Biochemist: The target is a DUF3703 domain-containing protein, with this sequence: MPDLRRLTTPQLVRDVIAAELDAAREADDPWPHLERAHIASQPWAWPHTRVHAAMFATAIRQRDRREAVGQVVRIVVAGPGSLAGRYPSGNTGRSDVPLTQVAPVPDDLRALLDQTT

The binder is an antibody Fv, numbered sequentially along each chain, and starts as: VH: DVQLQESGPSLVKPSQTLSLTCSVTGDSIGRGFYSWIRKFPGNRLEYMGYVLAKGKQSYNPSLKSRISITRDTSKNQYYLDLNSVTTEDTATYYCANFLTLYWGQGTLVTVSA VL: DIVLTQSPATLSVTPGNSVSLSCRASQSVEQFLHWYQQKSHESPRLLIKAASKLESGIPSRFSGSGSGTDFTLSINSVETEDFGMYFCQQVWDSNLTFGGGTKLEIK

Structure prediction before any mutation:
């Protein structure tokens, strides 16, 4: 059953994601920040999709066609995945990582997710 | 483990600026997520504000005109500046991580002439 | 601002009895509400996060319920160590307001 609570996102989560996306724009290597934003966004349909859109834009800027194609797929499935509760915790969201890959969640992001989900 | 310790003067005169430091060990503050809260006599808690990495911040609207929360990542410290204090600002001040919900021990600041 | 109103302001109870503490929000905060306990001369201690999730290390006699605007903290079989102040806090918006508190005291 879709969890419609995942359509609305608390401001605390939005602030954390926005801070990581802003950091990605300023960084020489944006991907560590984008990956953290992805991990935090996965429970939330709109932020999850928006982070993948940012990853796609980054892949286009870097002329990385493999990453860009993988991000198109992920943009399509992110919202439904969040609503279904079908997102692997700790997944970075990169195209070379399987969609179902579980990975350790950084301690601060795990604490965020624990108090909001 | 993360530890937070508040420090600063225990007595401040009215109209001056209250300045406190939160020293953090066991975590890098570069990711942000730290806040200030105060407890008044009479046991009322008031959220004051937070700052995140890259300068994103949120302040309690009632304090917005006189509060500043800043950080120094090289010293791993957060700072609270509250301008133009009155005796009504007498409280125990806490720093806390609002993601992990760790709190410091608190420091009492009295505003008195 | 989201205002959290806690009631009662003071609750007197004999150890062994059960109590419920109320927190009402001025607008919906969905499930994004925490409960804290604060004893004299101590920092607040998190009890319940996200309305109903018991924090690790907190006794199972504590439980939380509610969503939207009405929230309840329940303590089954109050023990002497449970006396003190209880606060709710909303984490829905960025102004992370607290309720006014309920004092739980021995009858």

Where do they meet?

Structural biologist: On a mostly helical surface formed by both ends of the target sequence. It mixes nonpolar residues such as P10, L12, A19 and L112 with polar ones such as T8, D15, E20 and Q115. All structures and outcomes here come from computational prediction, not measurement.

Biochemist: What does the first round, heavy-chain L101I in CDR-H3, do?

Structural biologist: It is predicted to be harmless, but brings no gain. Leucine only grazes target Q115, while isoleucine rests against A111 and Q115. Other contacts come and go, including a lost salt bridge between heavy-chain K54 and target E26. Only improvements are carried forward, so leucine stays.

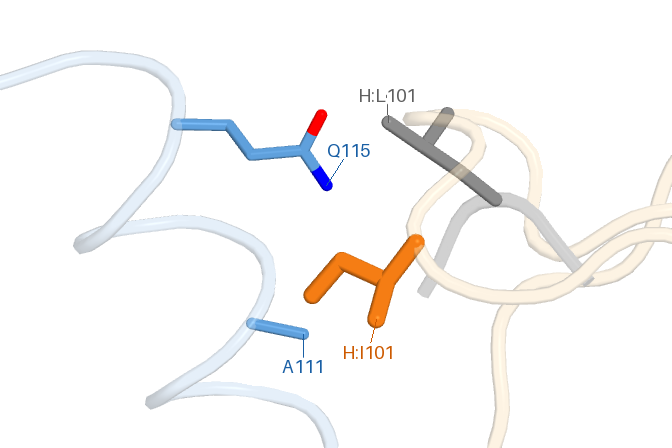
Heavy-chain L101I, with the old side chain gray, the new one orange, and target A111 and Q115 blue. Throughout, dashed lines are the polar contacts of just the one model drawn; a bond that most other predictions lack is treated as absent in the text.

Biochemist: And heavy-chain L52E, in CDR-H2?

Structural biologist: The modelled interaction gets much weaker. Leucine lies against target D15 and A19, and with glutamate the complex cannot be placed reliably. A carboxylate here probably sacrifices nonpolar contact and repels D15.

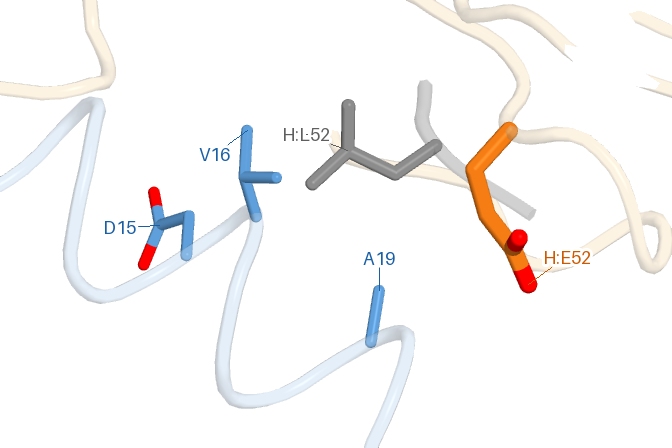
Heavy-chain L52E, with target D15, V16 and A19.

Biochemist: What about heavy-chain K56N, in the same loop?

Structural biologist: It comes out level in the prediction. Lysine has no consistent partner at this stage. Asparagine reaches target A19, and heavy-chain Y50 picks up target L12, but these additions bring no benefit.

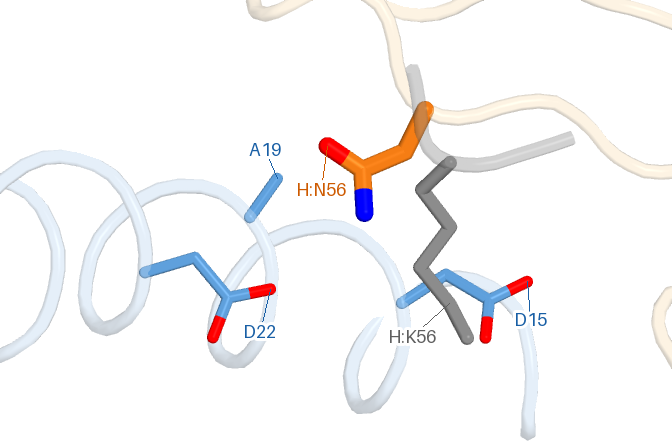
Heavy-chain K56N, with target D15, A19 and D22.

Biochemist: How does light-chain H34L, in CDR-L1, fare?

Structural biologist: The modelled interaction is essentially unchanged. Histidine sits against target Q115 and hydrogen-bonds to it, whereas leucine cannot form that bond and only brushes it. The bond seems dispensable, perhaps because the heavy-chain backbone also holds Q115.

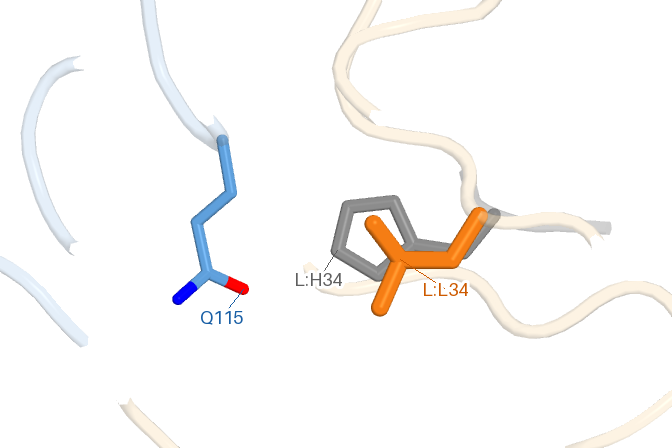
Light-chain H34L, with target Q115.

Biochemist: And heavy-chain L52D?

Structural biologist: It comes out far behind in the prediction. Leucine's contacts with target D15 and A19 give way to an uncertain arrangement. Two acids of different lengths behave alike, which suggests that the trouble is negative charge beside D15.

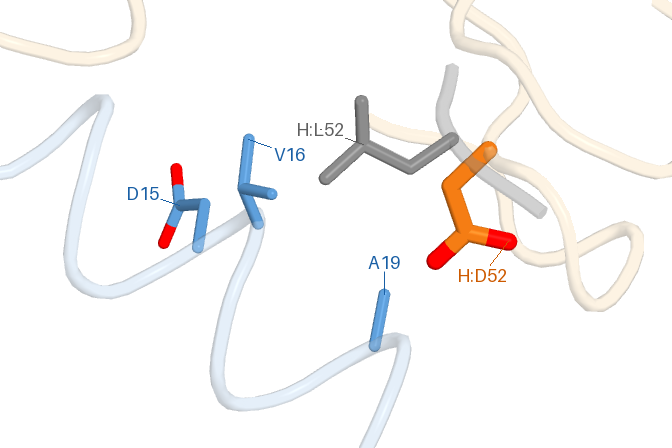
Heavy-chain L52D, with target D15, V16 and A19.

Biochemist: What happens with light-chain S94Y, in CDR-L3?

Structural biologist: That replacement is predicted to be harmful. Serine lightly touches target Q11 and D15. A bulky ring may not fit there, though the tyrosine variant gives no dependable structure to confirm it.

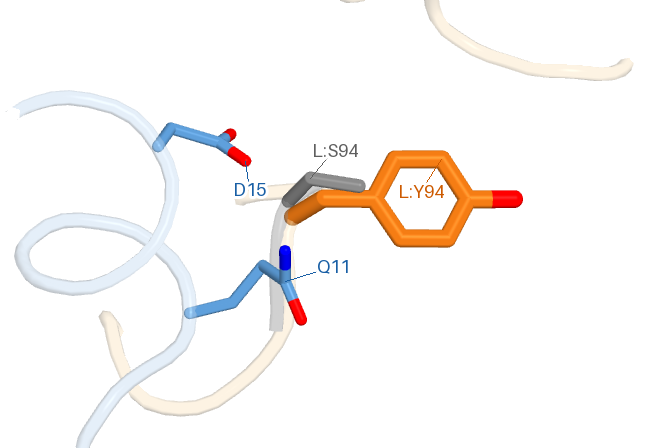
Light-chain S94Y, with target Q11 and D15.

Biochemist: And heavy-chain Y50N, in CDR-H2?

Structural biologist: The modelled interaction gets weaker. Tyrosine hydrogen-bonds to target D15, and with asparagine the binder's placement becomes uncertain. Asparagine can also donate a hydrogen bond, but is probably too short to span the same gap.

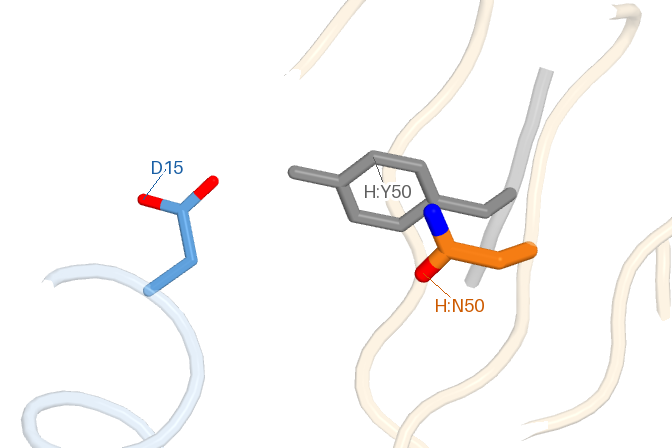
Heavy-chain Y50N, with target D15.

Biochemist: What does heavy-chain I29V, in CDR-H1, do?

Structural biologist: It is predicted to be harmless. Neither side chain makes a lasting contact with the target, so losing one carbon plausibly matters little. CDR-H3 gains contacts with target V16, D108 and Q115, without improving the outcome.

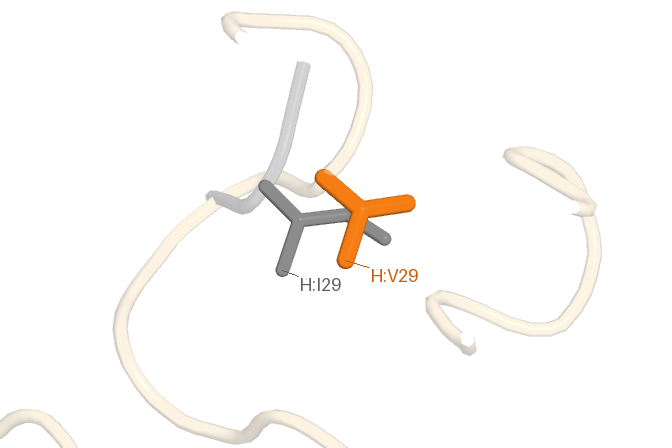
Heavy-chain I29V, with no target residue near enough to draw.

Biochemist: How about light-chain D93Q, in CDR-L3?

Structural biologist: It comes out neither ahead nor behind in the prediction. Aspartate and glutamine both just skim target Q11, so the charge at this position appears to contribute little.

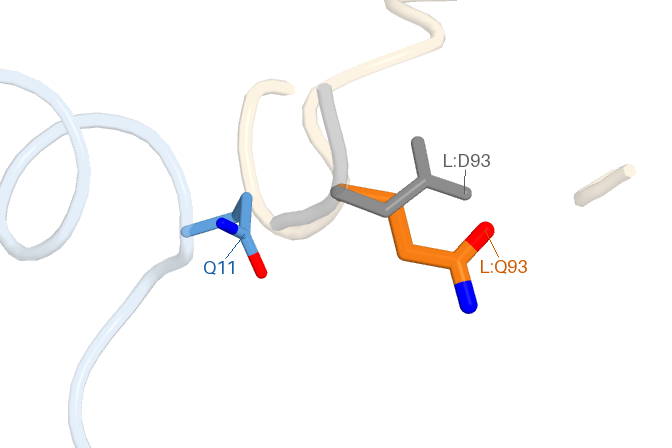
Light-chain D93Q, with target Q11.

Biochemist: And heavy-chain A53F, in CDR-H2?

Structural biologist: This is predicted to be helpful, and gives the best design so far. Alanine hardly reaches target A19, while the phenylalanine ring lies against A19 and E20. It likely covers helix surface that a methyl group leaves open. Elsewhere, heavy-chain R31 gains a hydrogen bond to target H33, and heavy-chain F33 and K54 meet target L12 and A19, respectively, so the benefit may extend beyond the ring.

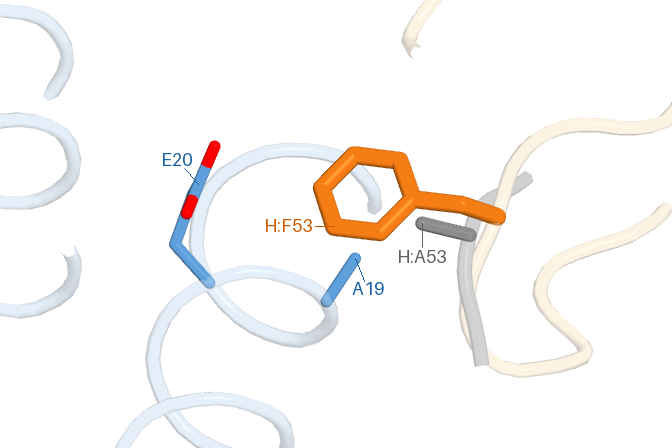
Heavy-chain A53F, with target A19 and E20.

Biochemist: On that design, what does heavy-chain L99S in CDR-H3 do?

Structural biologist: The modelled interaction holds steady, so leucine stays. Serine gives up the nonpolar contact with target L112 but keeps the hydrogen bond to target Q115. That bond uses the binder's backbone, which may explain why the side chain can shrink.

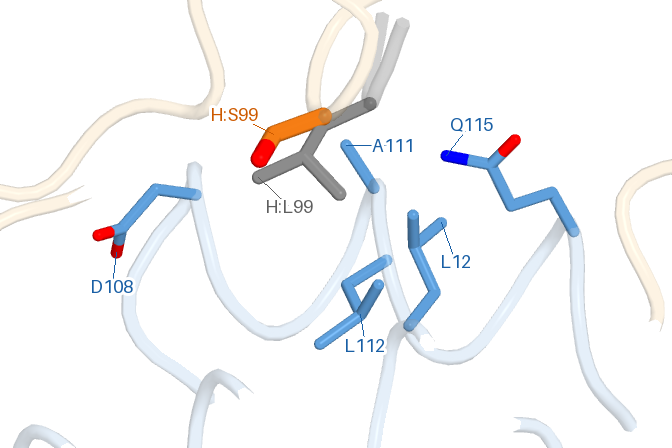
Heavy-chain L99S, with target L12, D108, A111, L112 and Q115.

Biochemist: And light-chain K53R, in CDR-L2?

Structural biologist: In the prediction, it ties with the best design so far. Both positive side chains hydrogen-bond to the backbone of target D114 and T117 and lean on T117. Arginine also rests against D114, but seems to do much the same job.

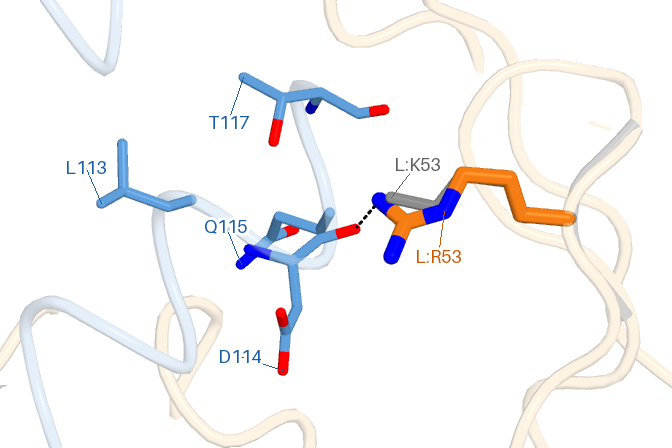
Light-chain K53R, with target L113, D114, Q115 and T117.

Biochemist: What about light-chain W92L, in CDR-L3?

Structural biologist: It comes out ahead in the prediction and is kept. Tryptophan spreads over target T8, T9 and P10. Leucine loses those contacts but preserves the backbone-to-backbone hydrogen bond with target Q11, while light-chain E30 settles against target T8. The contacts do not readily explain the gain, though a smaller side chain might let the neighbouring loops fit more easily.

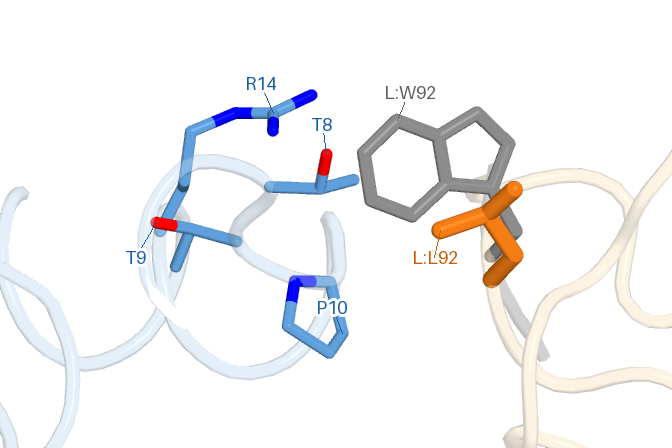
Light-chain W92L, with target T8, T9, P10 and R14.

Biochemist: How does the round with light-chain E30L, in CDR-L1, go?

Structural biologist: The replacement is predicted to be harmless, and is not kept. Glutamate touches target T8 and hydrogen-bonds to it, while leucine lies against target R5 and T8. The added contact may roughly offset the lost bond.

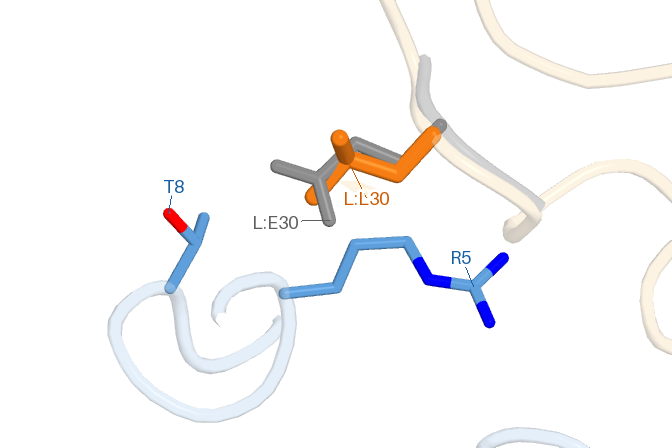
Light-chain E30L, with target R5 and T8.

Biochemist: And heavy-chain F33V, in CDR-H1?

Structural biologist: The modelled interaction stays about the same. Phenylalanine contacts target L12 and V16, and the smaller valine retains only L12. Heavy-chain L52 also loses target A19, while heavy-chain T100 gains target D108. The ring remains in the design, but appears unnecessary.

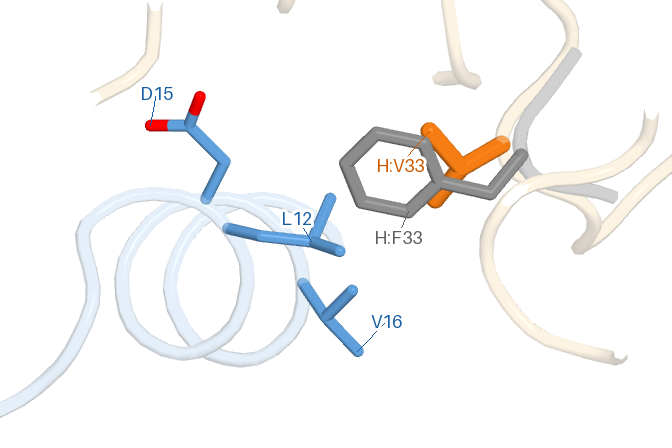
Heavy-chain F33V, with target L12, D15 and V16.

Biochemist: What does light-chain F32Y, in CDR-L1, do?

Structural biologist: The modelled interaction gets stronger, making this the best design so far. Both rings sit against target P10 and T116, but tyrosine adds hydrogen bonds to the backbone of target T8 and to target W44. A hydroxyl can both donate and accept, so it probably satisfies polar groups at the ring's edge. Light-chain L92 also gains contact with target T8, while heavy-chain L52 loses target A19.

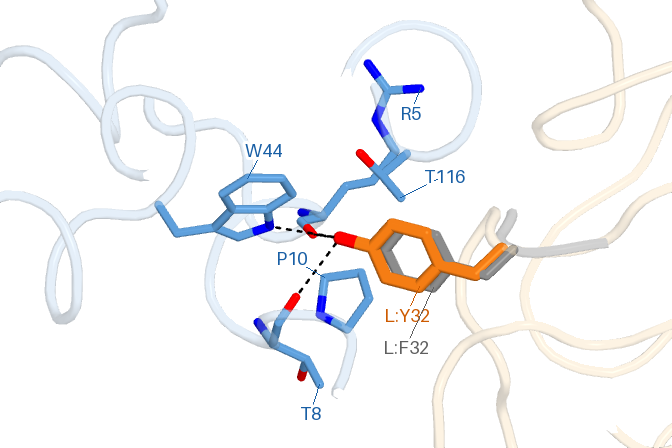
Light-chain F32Y, with target R5, T8, P10, W44 and T116.

Biochemist: And heavy-chain Y50F?

Structural biologist: It is predicted to be very harmful, so tyrosine stays. The ring still rests on target L12, but the hydrogen bond to target D15 disappears. Among other shifts, heavy-chain R31 loses target E20 and H33, and new contacts near target L112 and Q115 do not compensate. Both asparagine and phenylalanine fall short here, suggesting that the position needs a hydrogen-bond donor with tyrosine's reach.

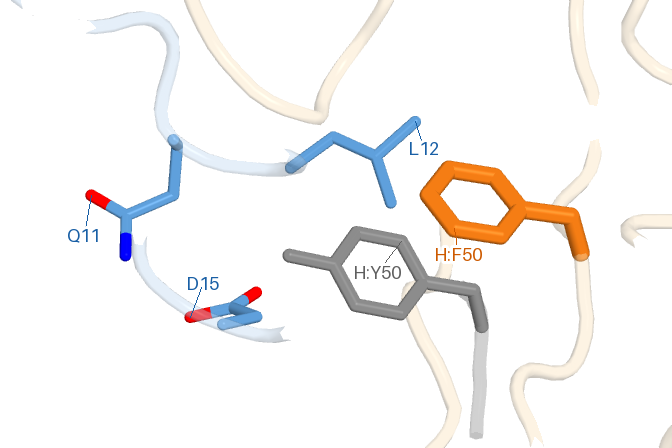
Heavy-chain Y50F, with target Q11, L12 and D15.

Biochemist: Which design is best overall?

Structural biologist: The one carrying heavy-chain A53F and light-chain F32Y/W92L. It comes out far ahead of the start in the prediction, with moderate confidence in the modelled interface.

Its sequences are: VH: DVQLQESGPSLVKPSQTLSLTCSVTGDSIGRGFYSWIRKFPGNRLEYMGYVLFKGKQSYNPSLKSRISITRDTSKNQYYLDLNSVTTEDTATYYCANFLTLYWGQGTLVTVSA VL: DIVLTQSPATLSVTPGNSVSLSCRASQSVEQYLHWYQQKSHESPRLLIKAASKLESGIPSRFSGSGSGTDFTLSINSVETEDFGMYFCQQVLDSNLTFGGGTKLEIK

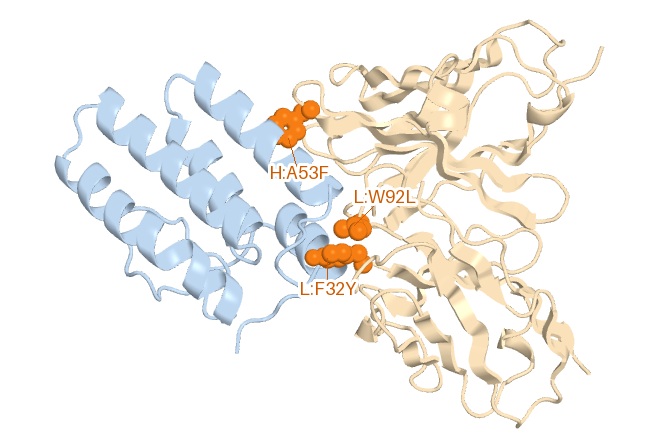
The final complex, with the target pale blue, the binder pale orange, and side chains that differ from the start as orange spheres.

Biochemist: So what does this target want from a binder?

Structural biologist: Along the target helix from D15 to E26, the predictions favor tyrosine at heavy-chain 50 to bond with D15, nonpolar leucine at heavy-chain 52, and a ring at heavy-chain 53 over A19 and E20. Heavy-chain R31, K54 and K56 end up in salt bridges with target E20, E26 and D22, respectively, though no round establishes their value.

Around target T8 and P10, they favor tyrosine at light-chain 32, for its ring and hydroxyl, and leucine over tryptophan at light-chain 92. Target Q115 is held by backbone bonds from heavy-chain F98 and L99, and the binder side chains varied nearby tolerate change. The predictions argue against acids at heavy-chain 52, a bulky ring at light-chain 94, and losing the hydroxyl of heavy-chain Y50.